The starting design is a 66-residue minibinder with three helices, set against a 2-amino-4-hydroxy-6-hydroxymethyldihydropteridine diphosphokinase from the Cyanobacteriota/Melainabacteria group.

Target: MTVAYIGVGSNIGDRIGYVQQAHCLLNDTDGIQVLESSSLYETEPVGYKEQEWFINAVLKTETILSPEDFLNQCFRIEKQLGRVRHPELPKNGPRTIDLDILFYDNKIINTEIMEIPHPRMHQRAYTLVPLLELDEDMIHPVFNKTISELHENLEEPEEVYLYGTRGIDF

Starting binder: LSKNPYKVTKENSELAKIFFRRFRKFKKRKKKERGGKLTPEQFLEESEEFQKVREKLIKEVAEELK

Predicted complex (target, then binder):
Amino acid sequence: MTVAYIGVGSNIGDRIGYVQQAHCLLNDTDGIQVLESSSLYETEPVGYKEQEWFINAVLKTETILSPEDFLNQCFRIEKQLGRVRHPELPKNGPRTIDLDILFYDNKIINTEIMEIPHPRMHQRAYTLVPLLELDEDMIHPVFNKTISELHENLEEPEEVYLYGTRGIDF
Amino acid sequence: LSKNPYKVTKENSELAKIFFRRFRKFKKRKKKERGGKLTPEQFLEESEEFQKVREKLIKEVAEELK
Repeated sequence: MTVAYIGVGSNIGDRIGYVQQAHCLLNDTDGIQVLESSSLYETEPVGYKEQEWFINAVLKTETILSPEDFLNQCFRIEKQLGRVRHPELPKNGPRTIDLDILFYDNKIINTEIMEIPHPRMHQRAYTLVPLLELDEDMIHPVFNKTISELHENLEEPEEVYLYGTRGIDF
Repeated sequence: LSKNPYKVTKENSELAKIFFRRFRKFKKRKKKERGGKLTPEQFLEESEEFQKVREKLIKEVAEELK
């Protein structure tokens, strides 16, 4: 049994529903069990394009699948949740769901089809913040830094709010 | 200093960590109580329960730090 952390995001339609459905489908996959979910976060899109904000979370999973087999299940679930383009949607159209393997135990994997740990996760608040919630002391095997340290090192990160709190005055 | 503690930044990470540590304790206790693997429907029901607890904890932590 191996622990893998999965980033989940949605910015179109019933964003919360898509994230919850991805969670359920992963947990219902033979050889995968979801052990824990982070809170839901509302996050600013990365990049220049004007799009809807994301709902993001991270799932802690346990698996007997190889990294490649796990990735194939992620692709299957993404297709099941409507990664197929809607008619007349623009290029790079909105997506119902993204599933990203962030960590697979402490392995470092660099192949033509797979990079683990995920190559940009250390630069993304929408990934690091849910990981802080799950395990702030977890160590990134490439940088030998905790999730807390990586988060502190971010430069001008996208805005990330715990879902339901954006606009609350303190 | 108009900091929203739930807009998670490196500057207010200590507040966020207090919330996260409390929520992790709740999750550990709940996991001990239920045991076993849940059906997808039971898992959705547990997730909704956890969301309510998150909302409550957010308010409690914010109040304590006023």

The binder's N-terminal loop runs along a target strand, where binder Tyr6 and Val8 form backbone hydrogen bonds with target Leu162 and Val160. Helix 1 lies against target Tyr41 and Glu133, helix 2 meets target His23, and helix 3 reaches Phe170 in the target's tail. All structures and effects on binding described here are computed, not measured.

## Mutant 1: positions 6 and 62

The pair p.Tyr6Ile/p.Ala62Leu is predicted to improve binding greatly and becomes the running best. Binder Ile6 keeps the backbone bond to target Leu162 but trades packing against that residue for target Ile168. Binder Leu62 offers target Phe170 a larger hydrophobic side chain. The pose also shifts, and binder Lys17 gains a salt bridge to target Glu152. Either mutation could be responsible.

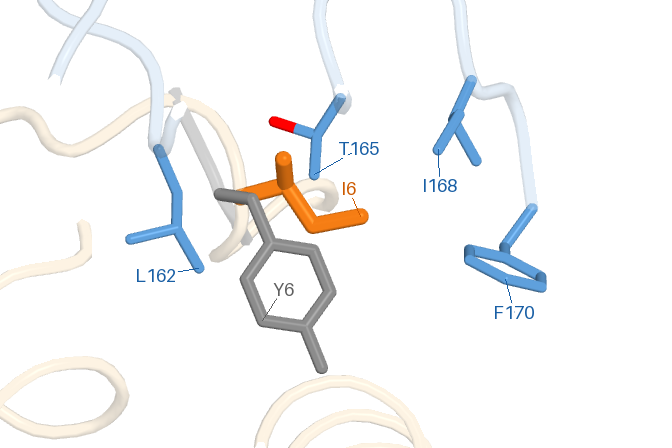
The p.Tyr6Ile site, with the old side chain gray, the new one orange, and target Leu162, Thr165, Ile168 and Phe170 blue. These views use one predicted model apiece and draw its polar contacts as dashes; the discussion ignores those that don't recur across predictions.

## Mutant 2: positions 10, 14 and 62

Combining p.Lys10Arg/p.Glu14Tyr/p.Leu62Ile is predicted to be very damaging. In the running best, binder Lys10 rests against target Glu152 and hydrogen-bonds to the backbone of target Leu154. Replacing binder Glu14 removes a like charge near that glutamate, but the mutant cannot be placed reliably, so contacts cannot explain the loss.

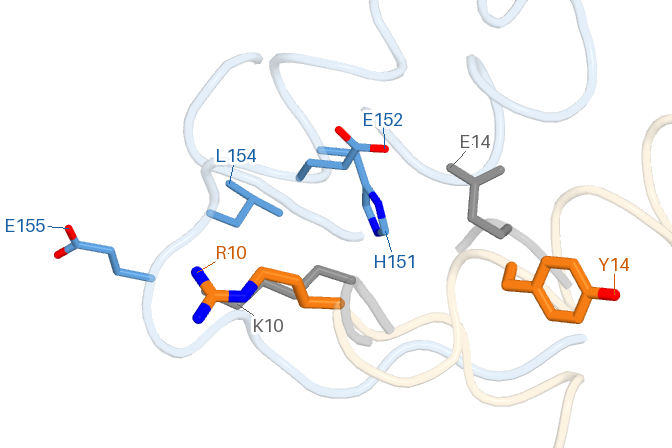
The p.Lys10Arg/p.Glu14Tyr sites beside target His151, Glu152 and Leu154.

## Mutant 3: positions 13 and 24

Here p.Ser13Arg/p.Arg24Lys is predicted to impair binding. Binder Arg24 hydrogen-bonds to the backbone of target Leu132 and Glu133 and pairs with target Glu136. In the shifted pose, lysine bonds only to the backbone of target Leu134. That loss may outweigh binder Arg13's new bonds to target Ser148, His151 and Glu152.

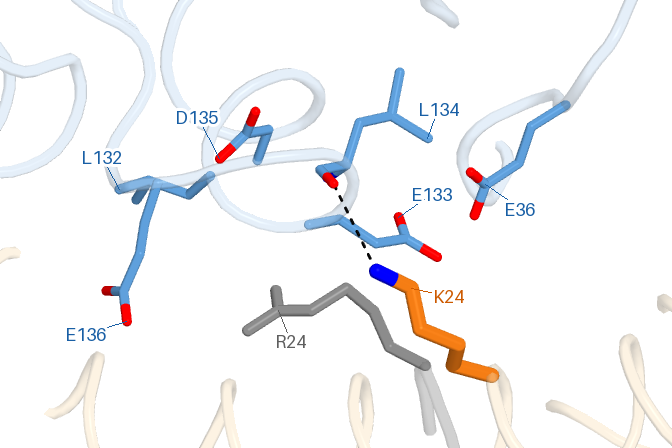
The p.Arg24Lys site with target Glu36 and Leu132 through Glu136.

## Mutant 4: positions 7 and 24

The mutant p.Lys7Met/p.Arg24Trp is predicted to be very harmful. Neutral side chains cannot keep binder Lys7's salt bridge to target Glu159 or binder Arg24's to target Glu136. That is a plausible cause, though no dependable pose emerges to confirm it.

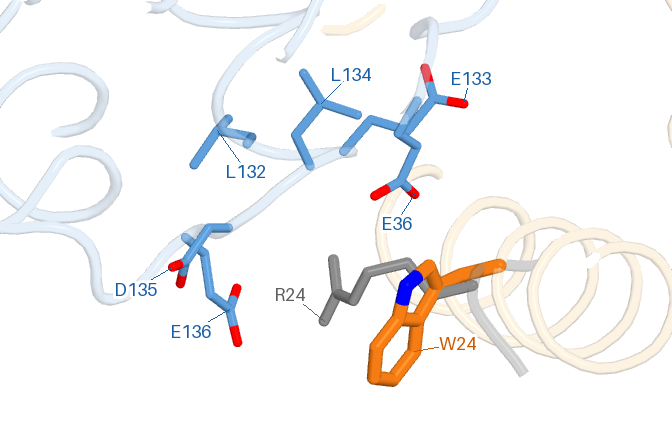
A view of p.Arg24Trp with target Leu132, Glu133 and Glu136.

## Mutant 5: positions 8, 24 and 62

With p.Val8Ala/p.Arg24Gln/p.Leu62Ile, binding is predicted to be severely impaired. Binder Ala8 loses valine's packing against target Val129 and its backbone bond to target Val160. Binder Gln24 exchanges arginine's network for a hydrogen bond to target Glu36. As the pose shifts, binder Ile6 also loses its backbone bond, suggesting that the strand pairing comes undone.

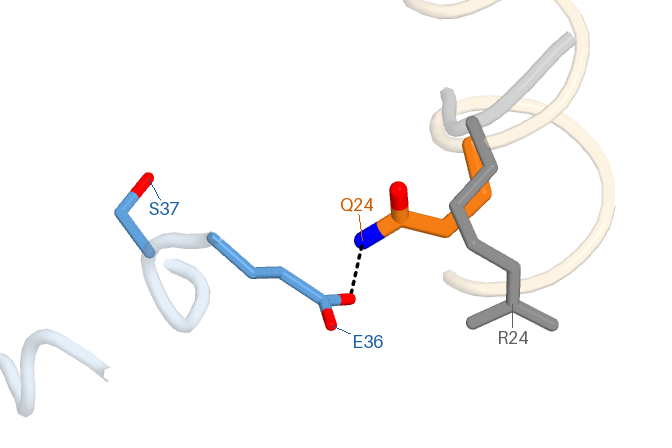
The p.Arg24Gln site near target Glu36 and Ser37, with the old binder laid onto the new pose.

## Mutant 6: positions 6, 31 and 44

Introducing p.Ile6Trp/p.Lys31Leu/p.Leu44His is predicted to be harmful. Binder Trp6 leans on target Tyr161 and Leu162 but loses the backbone bond, perhaps because its ring is too bulky. Binder Leu31 drops lysine's hydrogen bond to the backbone of target Leu35, while binder His44 still meets target Gln20.

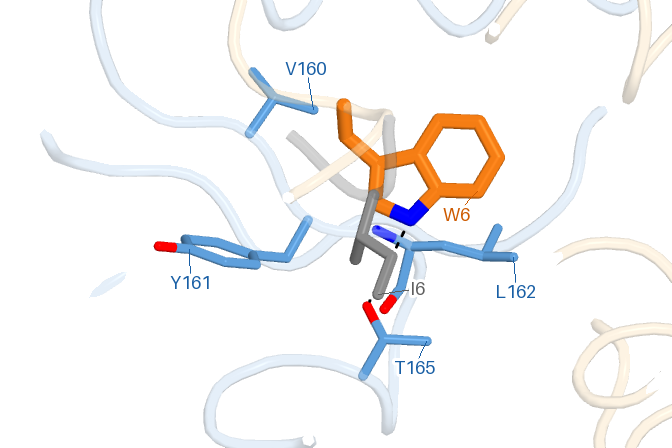
The p.Ile6Trp site near target Tyr161 and Leu162, with the old binder overlaid on the new pose.

## Mutant 7: positions 6 and 10

The pair p.Ile6Met/p.Lys10Ala is predicted to impair binding sharply. Binder Met6 keeps the backbone bond but loses target Ile168 and Phe170. Binder Ala10 lacks lysine's bond to target Leu154 and only grazes target Glu152. Both changes may loosen the loop's hold.

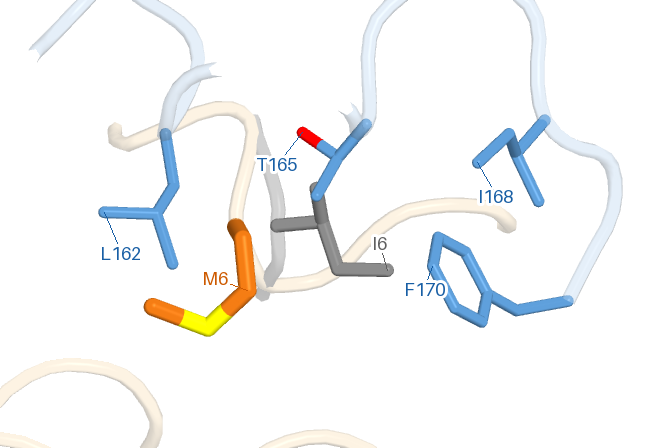
A view of p.Ile6Met with target Leu162, Thr165, Ile168 and Phe170.

## Mutant 8: positions 7 and 51

Next, p.Lys7Ile/p.Gln51Val is predicted to be highly damaging. Binder Ile7 still touches target Tyr161 but cannot form the salt bridge to target Glu159, and neighbouring binder Val8 loses its backbone bond. Binder position 51 makes little contact before or after, so the loop mutation seems the likelier cause.

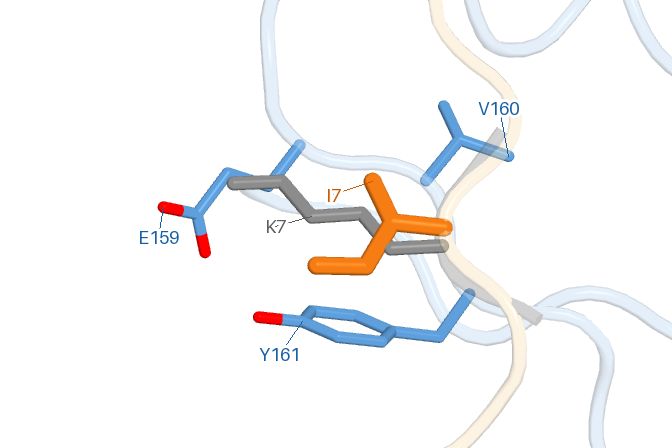
The p.Lys7Ile site alongside target Glu159, Val160 and Tyr161.

## Mutant 9: positions 24 and 62

Binding is predicted to be greatly impaired by p.Arg24Ser/p.Leu62Ile. Binder Ile62 still meets target Phe170, whereas the short Ser24 makes no lasting contact. Binder Arg54 also loses its hydrogen bond to target Ser39. Losing arginine's reach and charge at position 24 probably matters, although Ile62 may contribute.

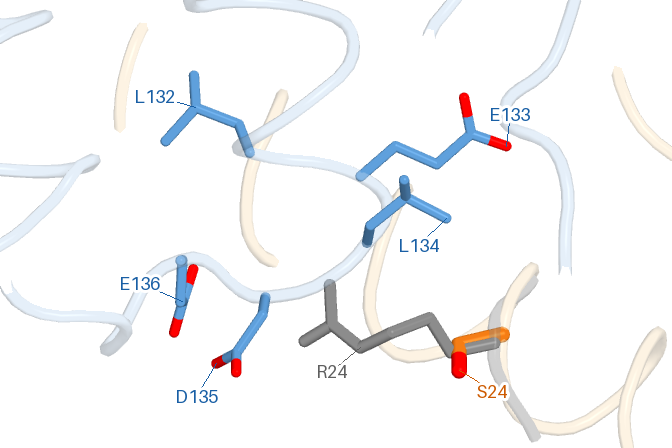
The p.Arg24Ser site with target Leu132 through Glu136.

## Mutant 10: positions 14, 23 and 54

The combination p.Glu14Met/p.Phe23Leu/p.Arg54His is predicted to be damaging. Locally it looks reasonable: binder Met14 removes a like charge near target Glu152, binder Leu23 settles against target Glu133, and binder His54 keeps arginine's partners. However, the pose shifts and binder Ile6 loses its backbone bond and its contacts with target Thr165 and Phe170, which may be the greater cost.

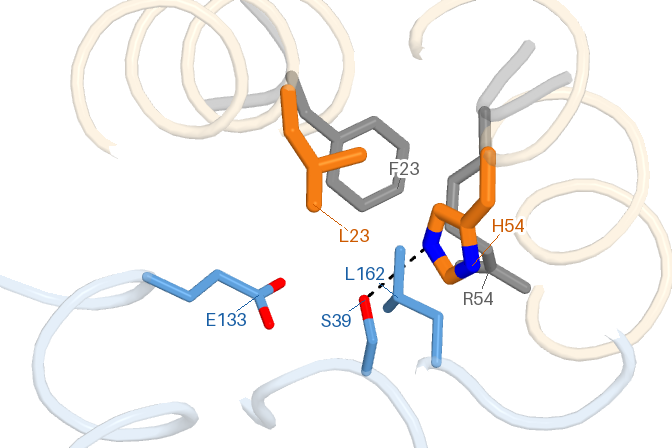
The p.Phe23Leu/p.Arg54His sites with target Ser39, Glu133 and Leu162.

## Mutant 11: positions 23, 31 and 38

Together, p.Phe23Pro/p.Lys31Arg/p.Leu38Ala is predicted to be very harmful, and its placement is uncertain. Beforehand, binder Phe23 and Leu38 only brush the target, while binder Lys31 bonds to the backbone of target Leu35. Proline lacks a backbone amide hydrogen and may disrupt helix 1.

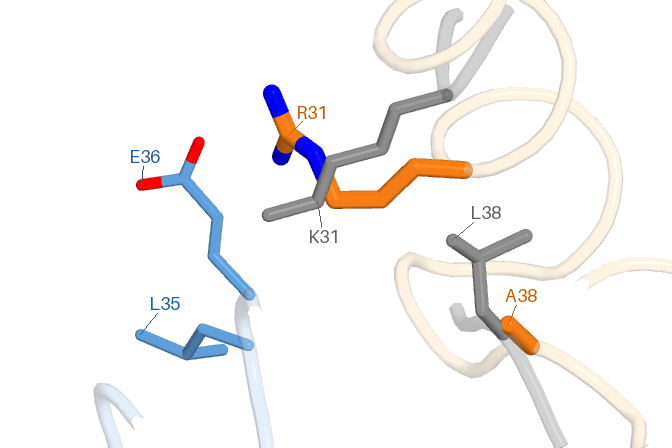
The p.Lys31Arg/p.Leu38Ala sites near target Leu35 and Glu36, with the mutant laid onto the earlier pose.

## Mutant 12: positions 6, 38 and 43

The combination p.Ile6Val/p.Leu38Val/p.Phe43Val is predicted to be advantageous and becomes the running best. Binder Val6, β-branched like isoleucine, keeps the same contacts and adds a hydrogen bond from its backbone to target Thr165. Binder Val43 nestles against target Gln20 and His23, where phenylalanine made little contact, and binder Val38 stays peripheral. Smaller side chains may allow a closer fit.

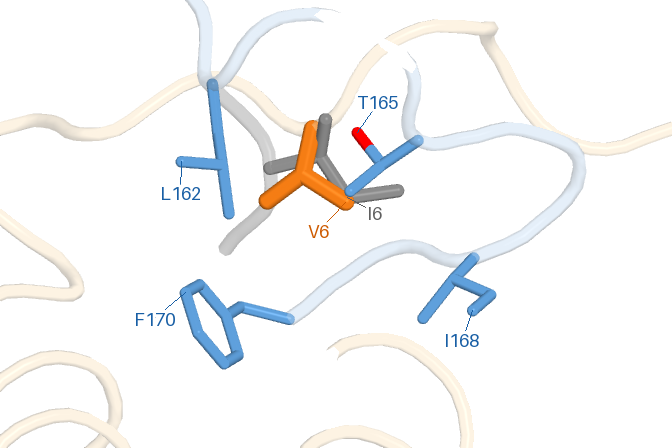
The p.Ile6Val site with target Leu162, Thr165, Ile168 and Phe170.

## Mutant 13: positions 20 and 41

On this new background, p.Phe20Trp/p.Glu41Gln is predicted to impair binding severely. Binder Phe20 sits against target Leu132 and Glu133, while binder Glu41 has no stable partner. The larger ring may fit poorly, but the mutant gives no trustworthy pose to inspect.

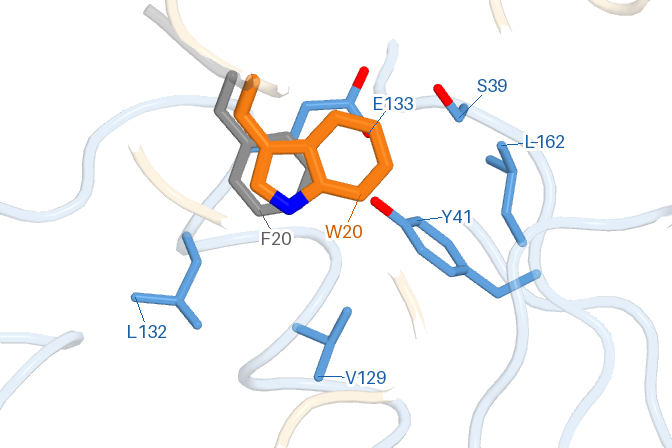
The p.Phe20Trp site among target Tyr41, Leu132, Glu133 and Leu162.

## Mutant 14: positions 13 and 20

Pairing p.Ser13Arg/p.Phe20Trp is predicted to be very damaging. Binder Trp20 keeps phenylalanine's packing and adds a hydrogen bond to target Tyr41, while binder Arg13 again engages target Ser148, His151 and Glu152. Meanwhile the binder's loop loses contacts with target Tyr161 and Thr165, so the added bonds may come at the expense of fit elsewhere.

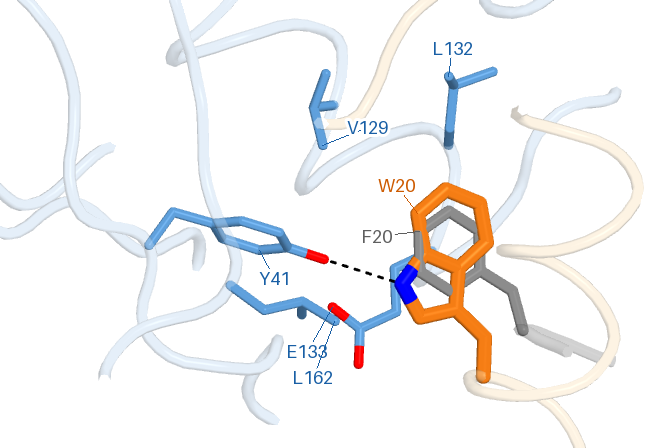
A view of p.Phe20Trp with target Tyr41, Val129, Leu132 and Glu133.

## Mutant 15: positions 20 and 46

The mutant p.Phe20Trp/p.Glu46Asn is predicted to be strongly harmful. Binder Trp20 again bonds to target Tyr41, and binder Asn46 gains contact with target Ile16, but binder Pro5 loses target Tyr161. These contacts hardly explain so large a drop. Tryptophan, shared by three unfavorable mutants, is the natural suspect.

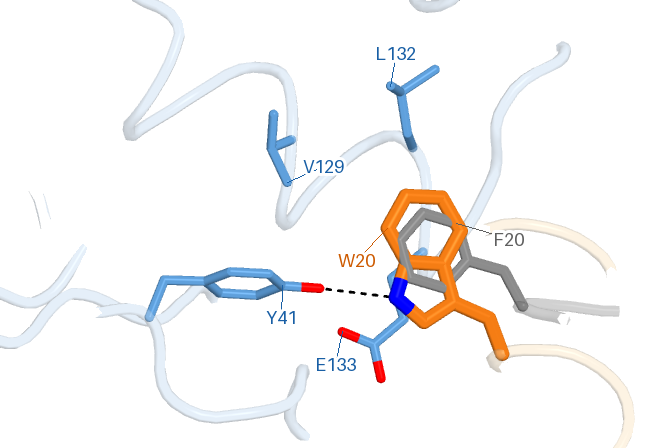
The p.Phe20Trp site beside target Tyr41, Val129, Leu132 and Glu133.

## Mutant 16: positions 41, 46 and 51

Introducing p.Glu41Gln/p.Glu46Asn/p.Gln51Ile is predicted to be helpful, making this the running best. Binder Ile51 stays against target Gly164, without glutamine's hydrogen bond. Binder Gln41 and Asn46 only skim the surface, while binder Pro5 gains target Arg166 and Gly167. Closer packing along the tail, or less negative charge facing an acidic target, could explain the gain.

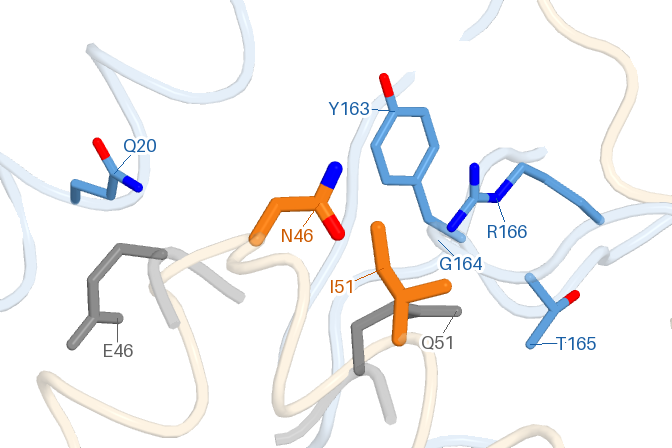
The p.Glu46Asn/p.Gln51Ile sites with target Gln20 and Tyr163 through Arg166.

## What this target wants from a binder

Mutant 16 is the overall best, predicted to bind far better than the start, with a confidently modelled interface. It carries p.Tyr6Val/p.Leu38Val/p.Glu41Gln/p.Phe43Val/p.Glu46Asn/p.Gln51Ile/p.Ala62Leu.

Final binder: LSKNPVKVTKENSELAKIFFRRFRKFKKRKKKERGGKVTPQQVLENSEEFIKVREKLIKEVLEELK

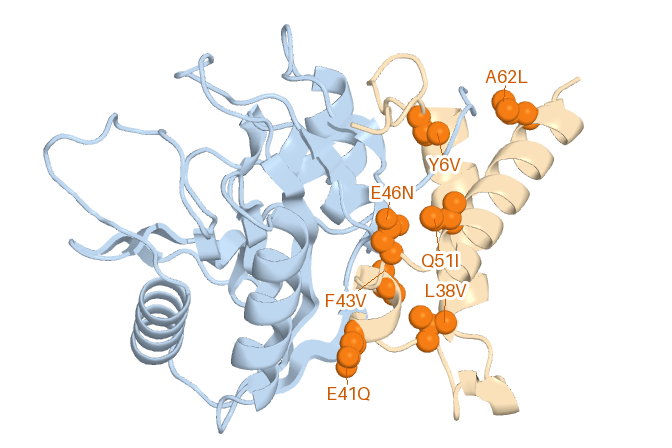
The final complex, with the target pale blue, the binder pale orange, and side chains that differ from the start as orange spheres.

Every mutant combines mutations, so preferences at single positions are inferences. The predictions favor a binder loop whose backbone pairs with target Val160 and Leu162, using compact, β-branched valine or isoleucine at position 6 and valine at 8. Binder Val6, Ile58 and Leu62 supply hydrophobic packing for the target's tail around Ile168 and Phe170.

They also favor positive side chains facing the target's acids: binder Lys7 at target Glu159, binder Lys10 and Lys17 at target Glu152, and binder Arg24 at target Glu136 and the nearby backbone. Phenylalanine suits binder position 20, and the best design has valines at 38 and 43 and neutral residues at 41, 46 and 51.

The predictions argue against replacing binder Arg24, even with lysine, and against removing the loop's lysines, placing tryptophan at 6 or 20 or methionine at 6, or putting proline in helix 1. Extra contacts appear to offer little when the loop's strand pairing is lost.